Designing an antibody Fv against Transporter

Target, Transporter (possibly a single domain of it): MAINMTQTNNPLHGITLEKLLTELVEHYGWEELGYRINIRCFNQDPSIKSSLKFLRKTEWARTKVEELYIRTKK

Starting Fv, numbered sequentially along each chain: VH: EVQLVQSGAEVKKPGASVKVSCKASGYTFTDYNMHWVRQAPGQGLEWIGGINLRRDKTYYRRKFQGRVTMTADTSTSTVYMELSSLRSEDTAVYYCARTGDLEIGPGNILAYWGQGTLVTVSS VL: DVQVTQSPSSLSASVGDRVTITCRSSQSISDLKFPPYYSWYLHKPGKAPQLLIYDDTRRESGVPDRFSGSGSGTDFTLTISSLQPEDFATYYCLQALSMTLTFGQGTKVEIK

Backbone model:
């Protein structure tokens, strides 16, 4: 499920979760991001800080966010 | 166990309105989006609209804008779809459908379906 | 509004045949601000539709492995590798773009 961040052919290589999430929020906005990944922290009082807190402790949610990032950069 | 139970069949005259209910159970009602889809006789599936329960916001297919209203009652875990100014071409089976589980599915796929409600519009 | 076209509209096949159904969006990839997701549904008369494939290629739990999804961009394919008697049904693709959902017109699969 989770992408190995250290693989050189991995599109997530060298990007922090914070930068990855920041780029997604800039691209989609919170509303669209919340449609695609319907978790509370993207839909109710969303912020980078609160979302990072949730994503760091919730592996399945982090995986969905990373997959969306890869899909978005294609 | 996720269940979506819809109200019973309706017979209406042109110009009337119909309100179909969809009672949800087996999950946290406000965690998932709910959509409405219909199928007229001899036709394919047609998306009508949906409600984002976390944001309490509705989205309608353009052709239904102005005739459809989707609402929810969180105290009864029930979503409603009201379609007004009915015409004979609105005769269809109407389905509610919930989006997929947060952990494994994307947010706007239709993983769980109600049993369908036949709405017949005739003079 | 977006048009999503399935091909073919209907087909007849024998048990054991490989069946392929395609789904094409009228949108250009360059016109999409956000990437869409595709899913596939099976629908039999008198039954609610059933999700088969989601997120373009992923099989829903309990769906036999003879069903697979593939594709990219605006062209997506559902494949049934060895058609079974219970597989006669109408199949629909669904494009999800934000909260906007668009069904293809359907493909009726009849077993000879």
């Amino acid at each position: 499920m989770a992408i190995n961040m250290t693989q050189t052919n991995n599109p997530l290589h060298g990007i922090t979760l914070e930068k990855l999430l920041t780029e997604l929020v800039e691209h989609y906005g919170w509303e669209e991001l919340g449609y695609r990944i319907n978790i509370r922290c993207f839909n109710q009082d969303p912020s980078i800080k609160s979302s990072l807190k949730f994503l760091r402790k919730t592996e399945w949610a982090r995986t969905k966010v990373e997959e969306l990032y890869i899909r978005t950069k294609k | 166990e996720v269940q979506l139970v819809q109200s019973g069949a309706e017979v209406k005259k042109p110009g009337a309105s119909v309100k179909v209910s969809c009672k949800a159970s087996g999950y946290t009602f406000t965690d998932y989006n709910m959509h409405w889809v219909r199928q007229a006789p001899g036709q394919g599936l047609e998306w009508i609209g949906g409600i984002n329960l976390r944001r309490d916001k509705t989205y309608y297919r353009r052709k239904f804008q102005g005739r459809v209203t989707m609402t929810a009652d969180t105290s009864t875990s029930t979503v409603y779809m009201e379609l007004s100014s009915l015409r004979s071409e609105d005769t269809a089976v109407y389905y509610c459908a919930r989006t997929g589980d947060l952990e494994i599915g994307p947010g706007n796929i239709l993983a769980y379906w109600g049993q369908g409600t036949l709405v017949t519009v005739s003079s | 509004d977006v048009q999503v076209t399935q091909s073919p509209s209907s087909l007849s096949a024998s048990v054991g045949d490989r069946v392929t159904i395609t789904c094409r969006s009228s949108q250009s990839i360059s016109d999409l601000k956000f990437p869409p997701y595709y899913s596939w549904y099976l629908h039999k008369p008198g039954k609610a539709p059933q999700l088969l494939i989601y997120d373009d290629t992923r099989r829903e739990s309990g769906v036999p492995d003879r069903f697979s999804g593939s594709g990219s961009g605006t062209d997506f394919t559902l494949t049934i590798s060895s058609l079974q008697p219970e597989d006669f049904a109408t199949y629909y693709c669904l494009q999800a773009l934000s909260m906007t959902l668009t069904f293809g017109q359907g493909t009726k699969v009849e077993i000879k």

Every structure and binding outcome here was computed, and none was measured.

1. Assuming the binder acquired leucine in place of VH Tyr32 and phenylalanine in place of VL Tyr37, the complex was predicted to be less stable. VH residue 32 only grazed target Asn38, before and after. At VL 37, the ring lost its hydroxyl and shifted its packing from target Arg71 to Arg36. That shift may have been costly, although neither substitution was tested alone. The starting design remained the current lead.

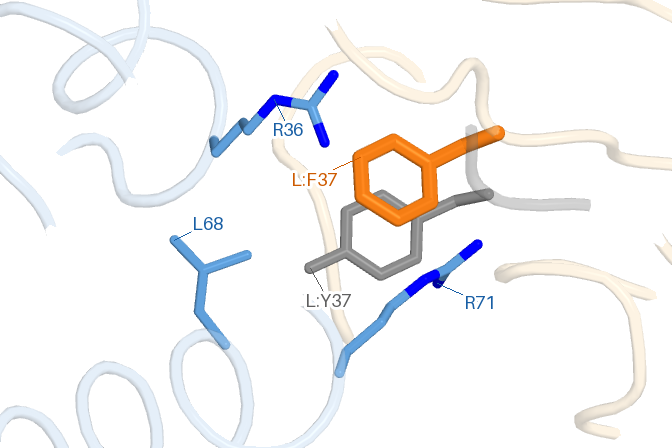
Phenylalanine (orange) in place of VL Tyr37 (gray), with target Arg36, Leu68 and Arg71 in blue. Here and below, any dashes link polar atoms that lie close in one sampled model; only those that persist from model to model count as bonds in the text.

2. The bottom line on aspartate in place of VH Glu103 was essentially unchanged predicted binding. The shorter acid still lay against target Trp60 and added a backbone hydrogen bond to target Lys64, while VH Arg55 lost its bond to the backbone of target Phe42. Gain and loss may have cancelled, and the substitution was not kept.

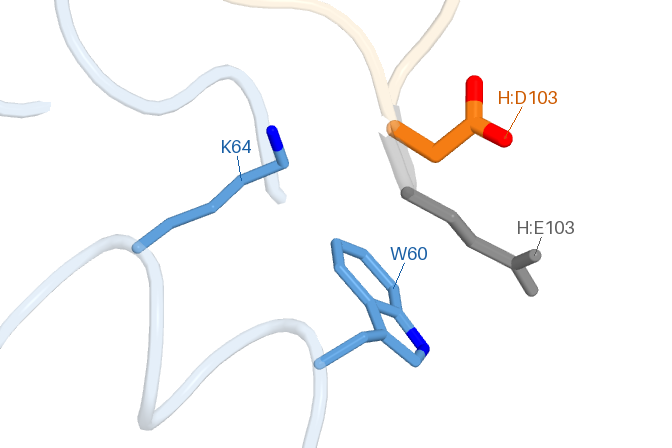
Aspartate in place of VH Glu103, with target Trp60 and Lys64.

3. With the current lead as the baseline, glutamine in place of VH Ile104 and glutamate in place of VL Ser98 raised predicted affinity. The glutamine brushed target Lys64, where isoleucine had made no steady contact. The glutamate gave up serine's hydrogen bond to target Glu32 and its packing against target Tyr35, so the local contacts did not explain the gain. Elsewhere, VH Arg54 and Gly107 gained backbone hydrogen bonds to target Gln44 and Arg36, respectively, and VL Met99 settled against target Glu31. These perhaps outweighed a lost salt bridge between VH Asp31 and target Arg40. Both substitutions were carried forward.

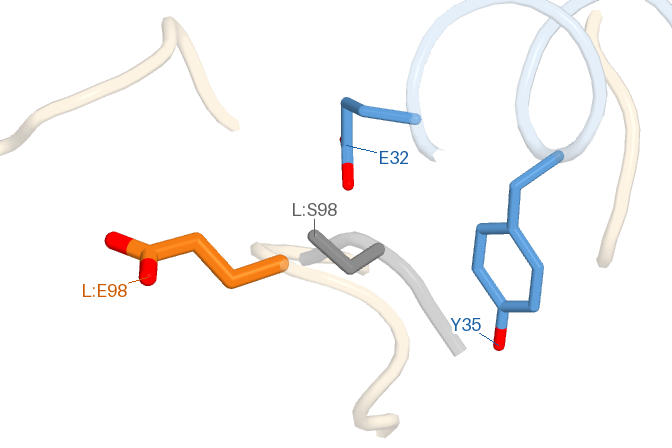
Glutamate in place of VL Ser98, with target Glu32 and Tyr35.

4. At a glance, aspartate in place of VH Asn108 and glycine in place of VL Asp55 seemed to hurt predicted binding severely. The asparagine had rested against target Tyr35, and VL Asp55 had formed a salt bridge with target Arg71. The variant could not be placed reliably on the target, so its contacts were unknown. Adding a charge beside an aromatic ring and removing an ion pair were both plausible costs.

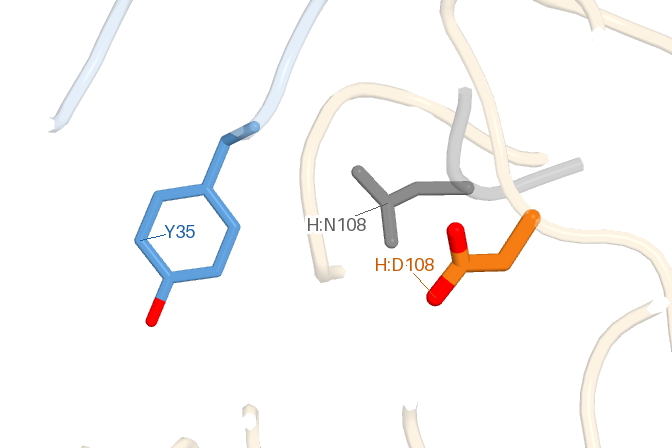
Aspartate in place of VH Asn108, with target Tyr35.

5. Once the binder acquired glutamate in place of VH Arg54 and aspartate in place of VH Glu103, the complex was expected to be far less stable. No dependable bound structure emerged. The arginine had hydrogen-bonded to target Asn38 and lain across target Asn38, Ile39, Arg40 and Asn43, while VH Glu103 had met target Trp60. Because aspartate at VH 103 had been neutral in the starting design, suspicion fell on the glutamate, even though its charge might have seemed a match for target Arg40.

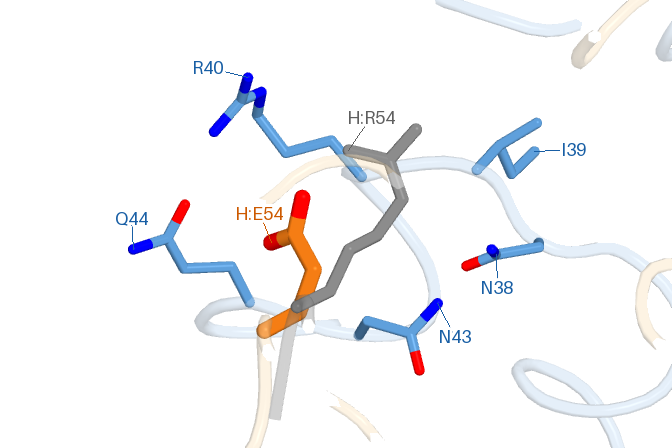
Glutamate in place of VH Arg54, with target Asn38, Ile39, Arg40 and Asn43.

6. The verdict on glycine in place of VH Arg54 was much poorer predicted binding. The arginine's hydrogen bonds and broad packing gave way to faint contact with target Asn43 and Gln44. As a lone substitution, this showed that the position mattered, probably because a side chain was needed to cover that patch. Glycine may also have loosened the binder's loop.

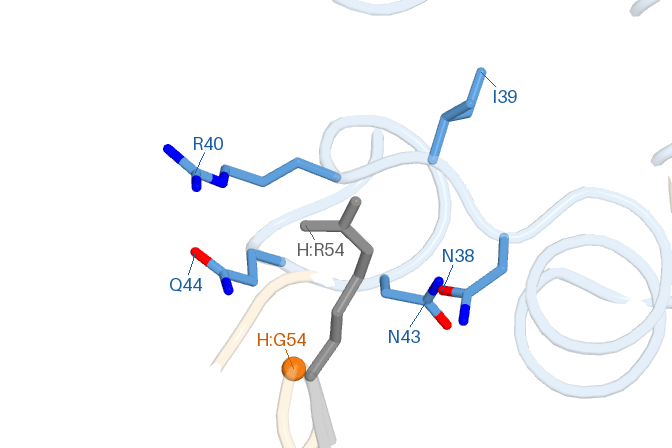
Glycine in place of VH Arg54, with target Asn38, Arg40, Asn43 and Gln44.

7. Relative to the current lead, lysine in place of VH Arg55 and methionine in place of VL Pro35 sharply lowered predicted affinity. The arginine had hydrogen-bonded to target Asn43 and to the backbone of target Trp30 and Phe42. The proline had nestled against target Tyr28 and Arg71, with a backbone hydrogen bond to target Arg36. The new complex was too uncertain to interpret. Lysine keeps the charge but lacks arginine's spread of hydrogen-bond donors, and methionine lacks proline's rigidity, so either could have been responsible.

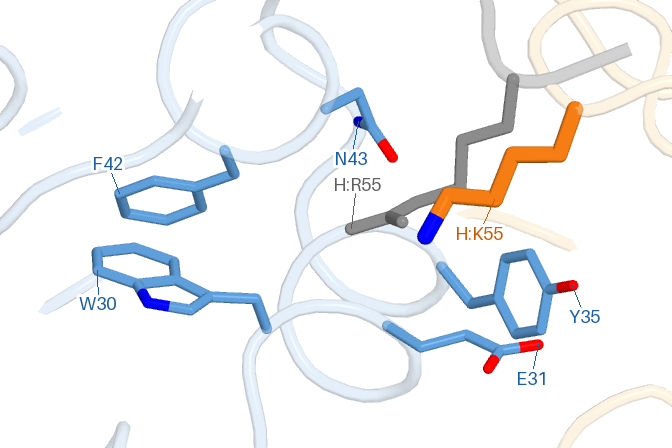
Lysine in place of VH Arg55, with target Trp30, Glu31, Phe42 and Asn43.

8. In brief, leucine in place of VH Arg55 and tyrosine in place of VL Pro35 appeared to harm modelled binding greatly. Again, no trustworthy binding geometry was found. Leucine's side chain could not donate the arginine's hydrogen bonds, and tyrosine may have been too bulky for the proline's seat by target Tyr28 and Arg71. The same two positions had changed together, so their effects remained entangled.

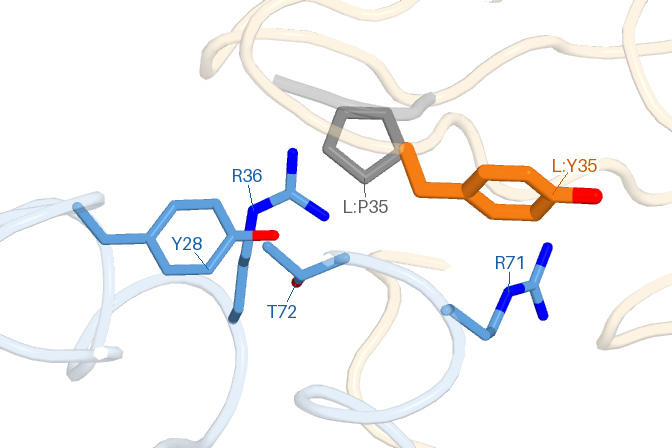
Tyrosine in place of VL Pro35, with target Tyr28, Arg36, Arg71 and Thr72.

9. Given tyrosine in place of VH Asp31 and tryptophan in place of VH Glu103, the complex was predicted to be much less stable. In the current lead, the aspartate's backbone had hydrogen-bonded to target Asn38, and the glutamate had leaned on target Trp60. Either large ring might have crowded the interface, but the variant gave no reliable structure in which to check.

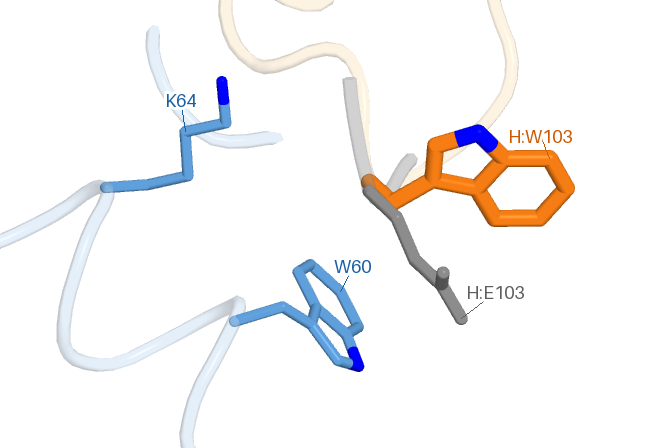
Tryptophan in place of VH Glu103, with target Trp60 and Lys64.

10. The upshot of tyrosine in place of VL Phe34 and lysine in place of VL Met99 was far poorer computed binding. Tyrosine kept phenylalanine's packing against target His27, Tyr28 and Glu32. Lysine stayed against target Tyr35 and gained a salt bridge to target Glu32, but lost methionine's contact with target Glu31 and its backbone hydrogen bond to Tyr35. The backbone bonds gained in variant 3 also vanished, as did the packing of VH Asn108, although VH Asp31 regained its salt bridge. The added ion pairs apparently did not repay these losses.

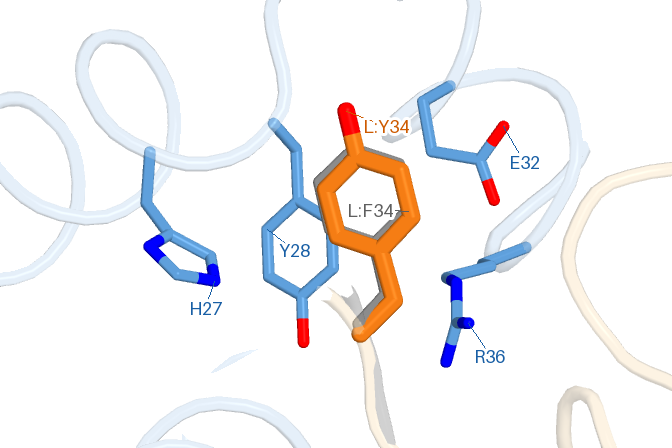
Tyrosine in place of VL Phe34, with target His27, Tyr28 and Glu32.

11. Compared with the current lead, tyrosine in place of VH Gln104 and proline in place of VL Met99 greatly lowered expected affinity. The glutamine had only skimmed target Lys64, whereas the methionine had packed against target Glu31 and Tyr35 and bonded to the latter through its backbone. Proline restricts the backbone and has no amide hydrogen, so it may have disturbed that arrangement. The binding mode was unresolved, however, and the new tyrosine could also have contributed.

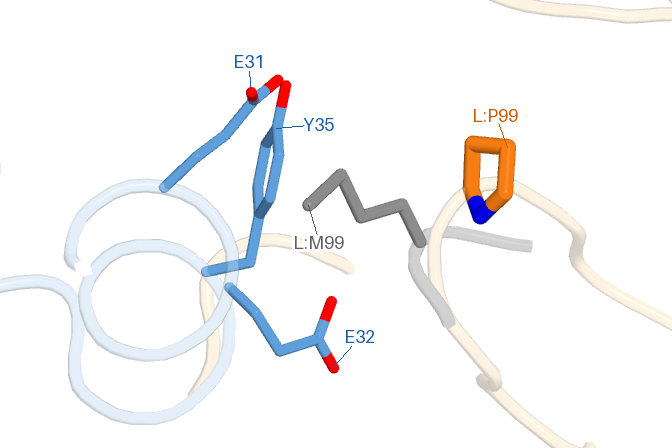
Proline in place of VL Met99, with target Glu31, Glu32 and Tyr35.

12. On a quick reading, leucine in place of VH Arg54 and arginine in place of VH Glu103 seemed to help predicted binding. Leucine gave up the hydrogen bonds to target Asn38 but preserved the packing across target Asn38, Ile39, Arg40 and Asn43, along with the backbone bond to Gln44. It also removed a positive charge beside target Arg40, which regained its salt bridge with VH Asp31. The new arginine lay on target Trp60, as glutamate had. Meanwhile, VH Asp31 lost its backbone bond to target Asn38, and VL Asp55 its salt bridge to target Arg71. Packing without repulsion was a plausible reason for the gain, though neither substitution was isolated. Both were carried forward.

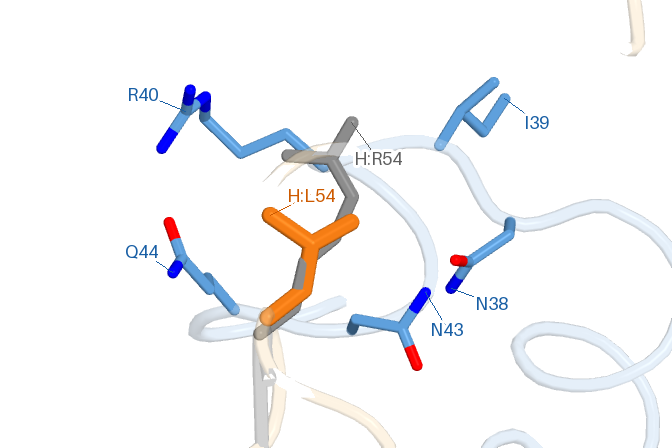
Leucine in place of VH Arg54, with target Asn38, Ile39, Arg40 and Asn43.

13. Assuming the binder took glutamine in place of VH Asn52, the complex was predicted to be more stable. Asparagine had hydrogen-bonded to target Asn43. Glutamine kept that bond, added others to target Asn38 and the backbone of target Gly34, and packed against target Tyr35. Its extra methylene presumably brought the amide within reach of these partners. VH Asp31 and Asn33 also gained hydrogen bonds to target Asn38, while VH Tyr59 lost its packing against target Glu31. This variant became the current lead.

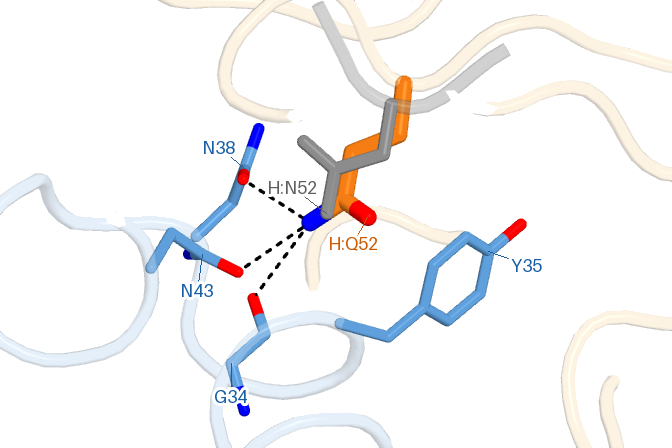
Glutamine in place of VH Asn52, with target Gly34, Tyr35, Asn38 and Asn43.

14. The net result of glycine in place of VH Arg103 and tryptophan in place of VL Phe34 was much weaker predicted binding. Glycine lost the packing against target Trp60 and scarcely reached target Lys64, and neighbouring VH Leu102 came away from target Asn38. Tryptophan still lay against target Tyr28 and Glu32 and now hydrogen-bonded to the backbone of target His27. VH Pro106 and Asn108 gained contacts, but VL Asp55 ended up near the like-charged target Glu67. Uncovering target Trp60 and rearranging the VH loop may have caused the decline, although the tryptophan could not be cleared.

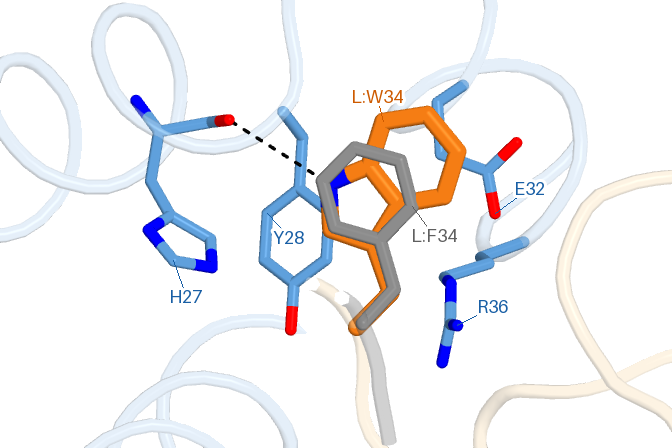
Tryptophan in place of VL Phe34, with target His27, Tyr28 and Glu32.

15. With the current lead as the reference, isoleucine in place of VH Gln52 lowered modelled affinity. It retained the packing against target Tyr35 but could not make the hydrogen bonds to target Gly34, Asn38 and Asn43, and VH Tyr59 lost its own packing against target Tyr35. Together with variant 13, this suggested that the site rewarded both reach and polarity.

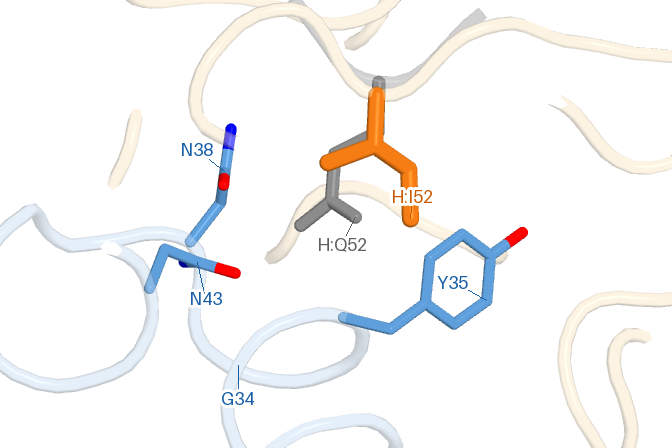
Isoleucine in place of VH Gln52, with target Gly34, Tyr35, Asn38 and Asn43.

The best design overall was variant 13, which carried VH Gln52, Leu54, Arg103 and Gln104 together with VL Glu98. It was predicted to bind far better than the starting design, and its interface was modelled with confidence.

Final sequence: VH: EVQLVQSGAEVKKPGASVKVSCKASGYTFTDYNMHWVRQAPGQGLEWIGGIQLLRDKTYYRRKFQGRVTMTADTSTSTVYMELSSLRSEDTAVYYCARTGDLRQGPGNILAYWGQGTLVTVSS VL: DVQVTQSPSSLSASVGDRVTITCRSSQSISDLKFPPYYSWYLHKPGKAPQLLIYDDTRRESGVPDRFSGSGSGTDFTLTISSLQPEDFATYYCLQALEMTLTFGQGTKVEIK

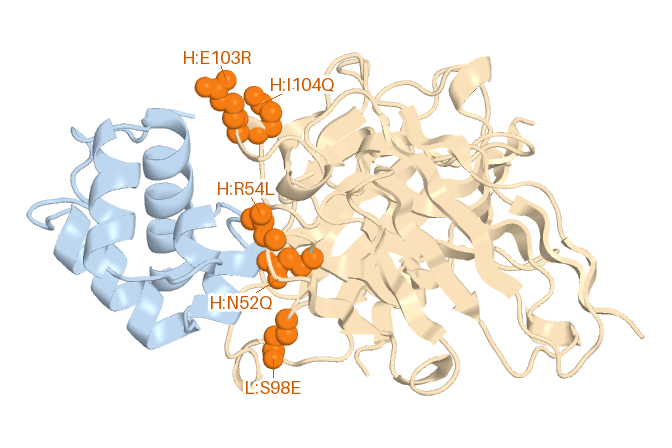
The whole final complex, with the target pale blue, the binder pale orange and the side chains that differ from the start as orange spheres.

The clearest preferences lay around target Asn38 and Asn43. At VH 52, the predictions favored an amide long enough to hydrogen-bond to both. At VH 54, they favored a side chain able to cover target Asn38, Ile39, Arg40 and Asn43, apparently best an uncharged one such as leucine. VH 103 seemed to need packing against target Trp60 more than any particular charge.

The favored interface also kept VH Arg55 bonded to the target backbone, VL Phe34 and Pro35 against target Tyr28, VL Tyr37 against target Arg36 and Arg71, and VL Met99 against target Tyr35. These positions were changed only in pairs, so their individual importance remained an inference. Complementary charges completed the site, with VH Asp31 and Lys57 facing target Arg40 and Glu31, and VL Asp56 and Arg58 facing target Arg71 and Glu67.

The predictions argued directly against glycine at VH 54 and isoleucine at VH 52. More tentatively, they disfavored glutamate at VH 54, glycine or tryptophan at VH 103, and trading packing and backbone hydrogen bonds for extra salt bridges.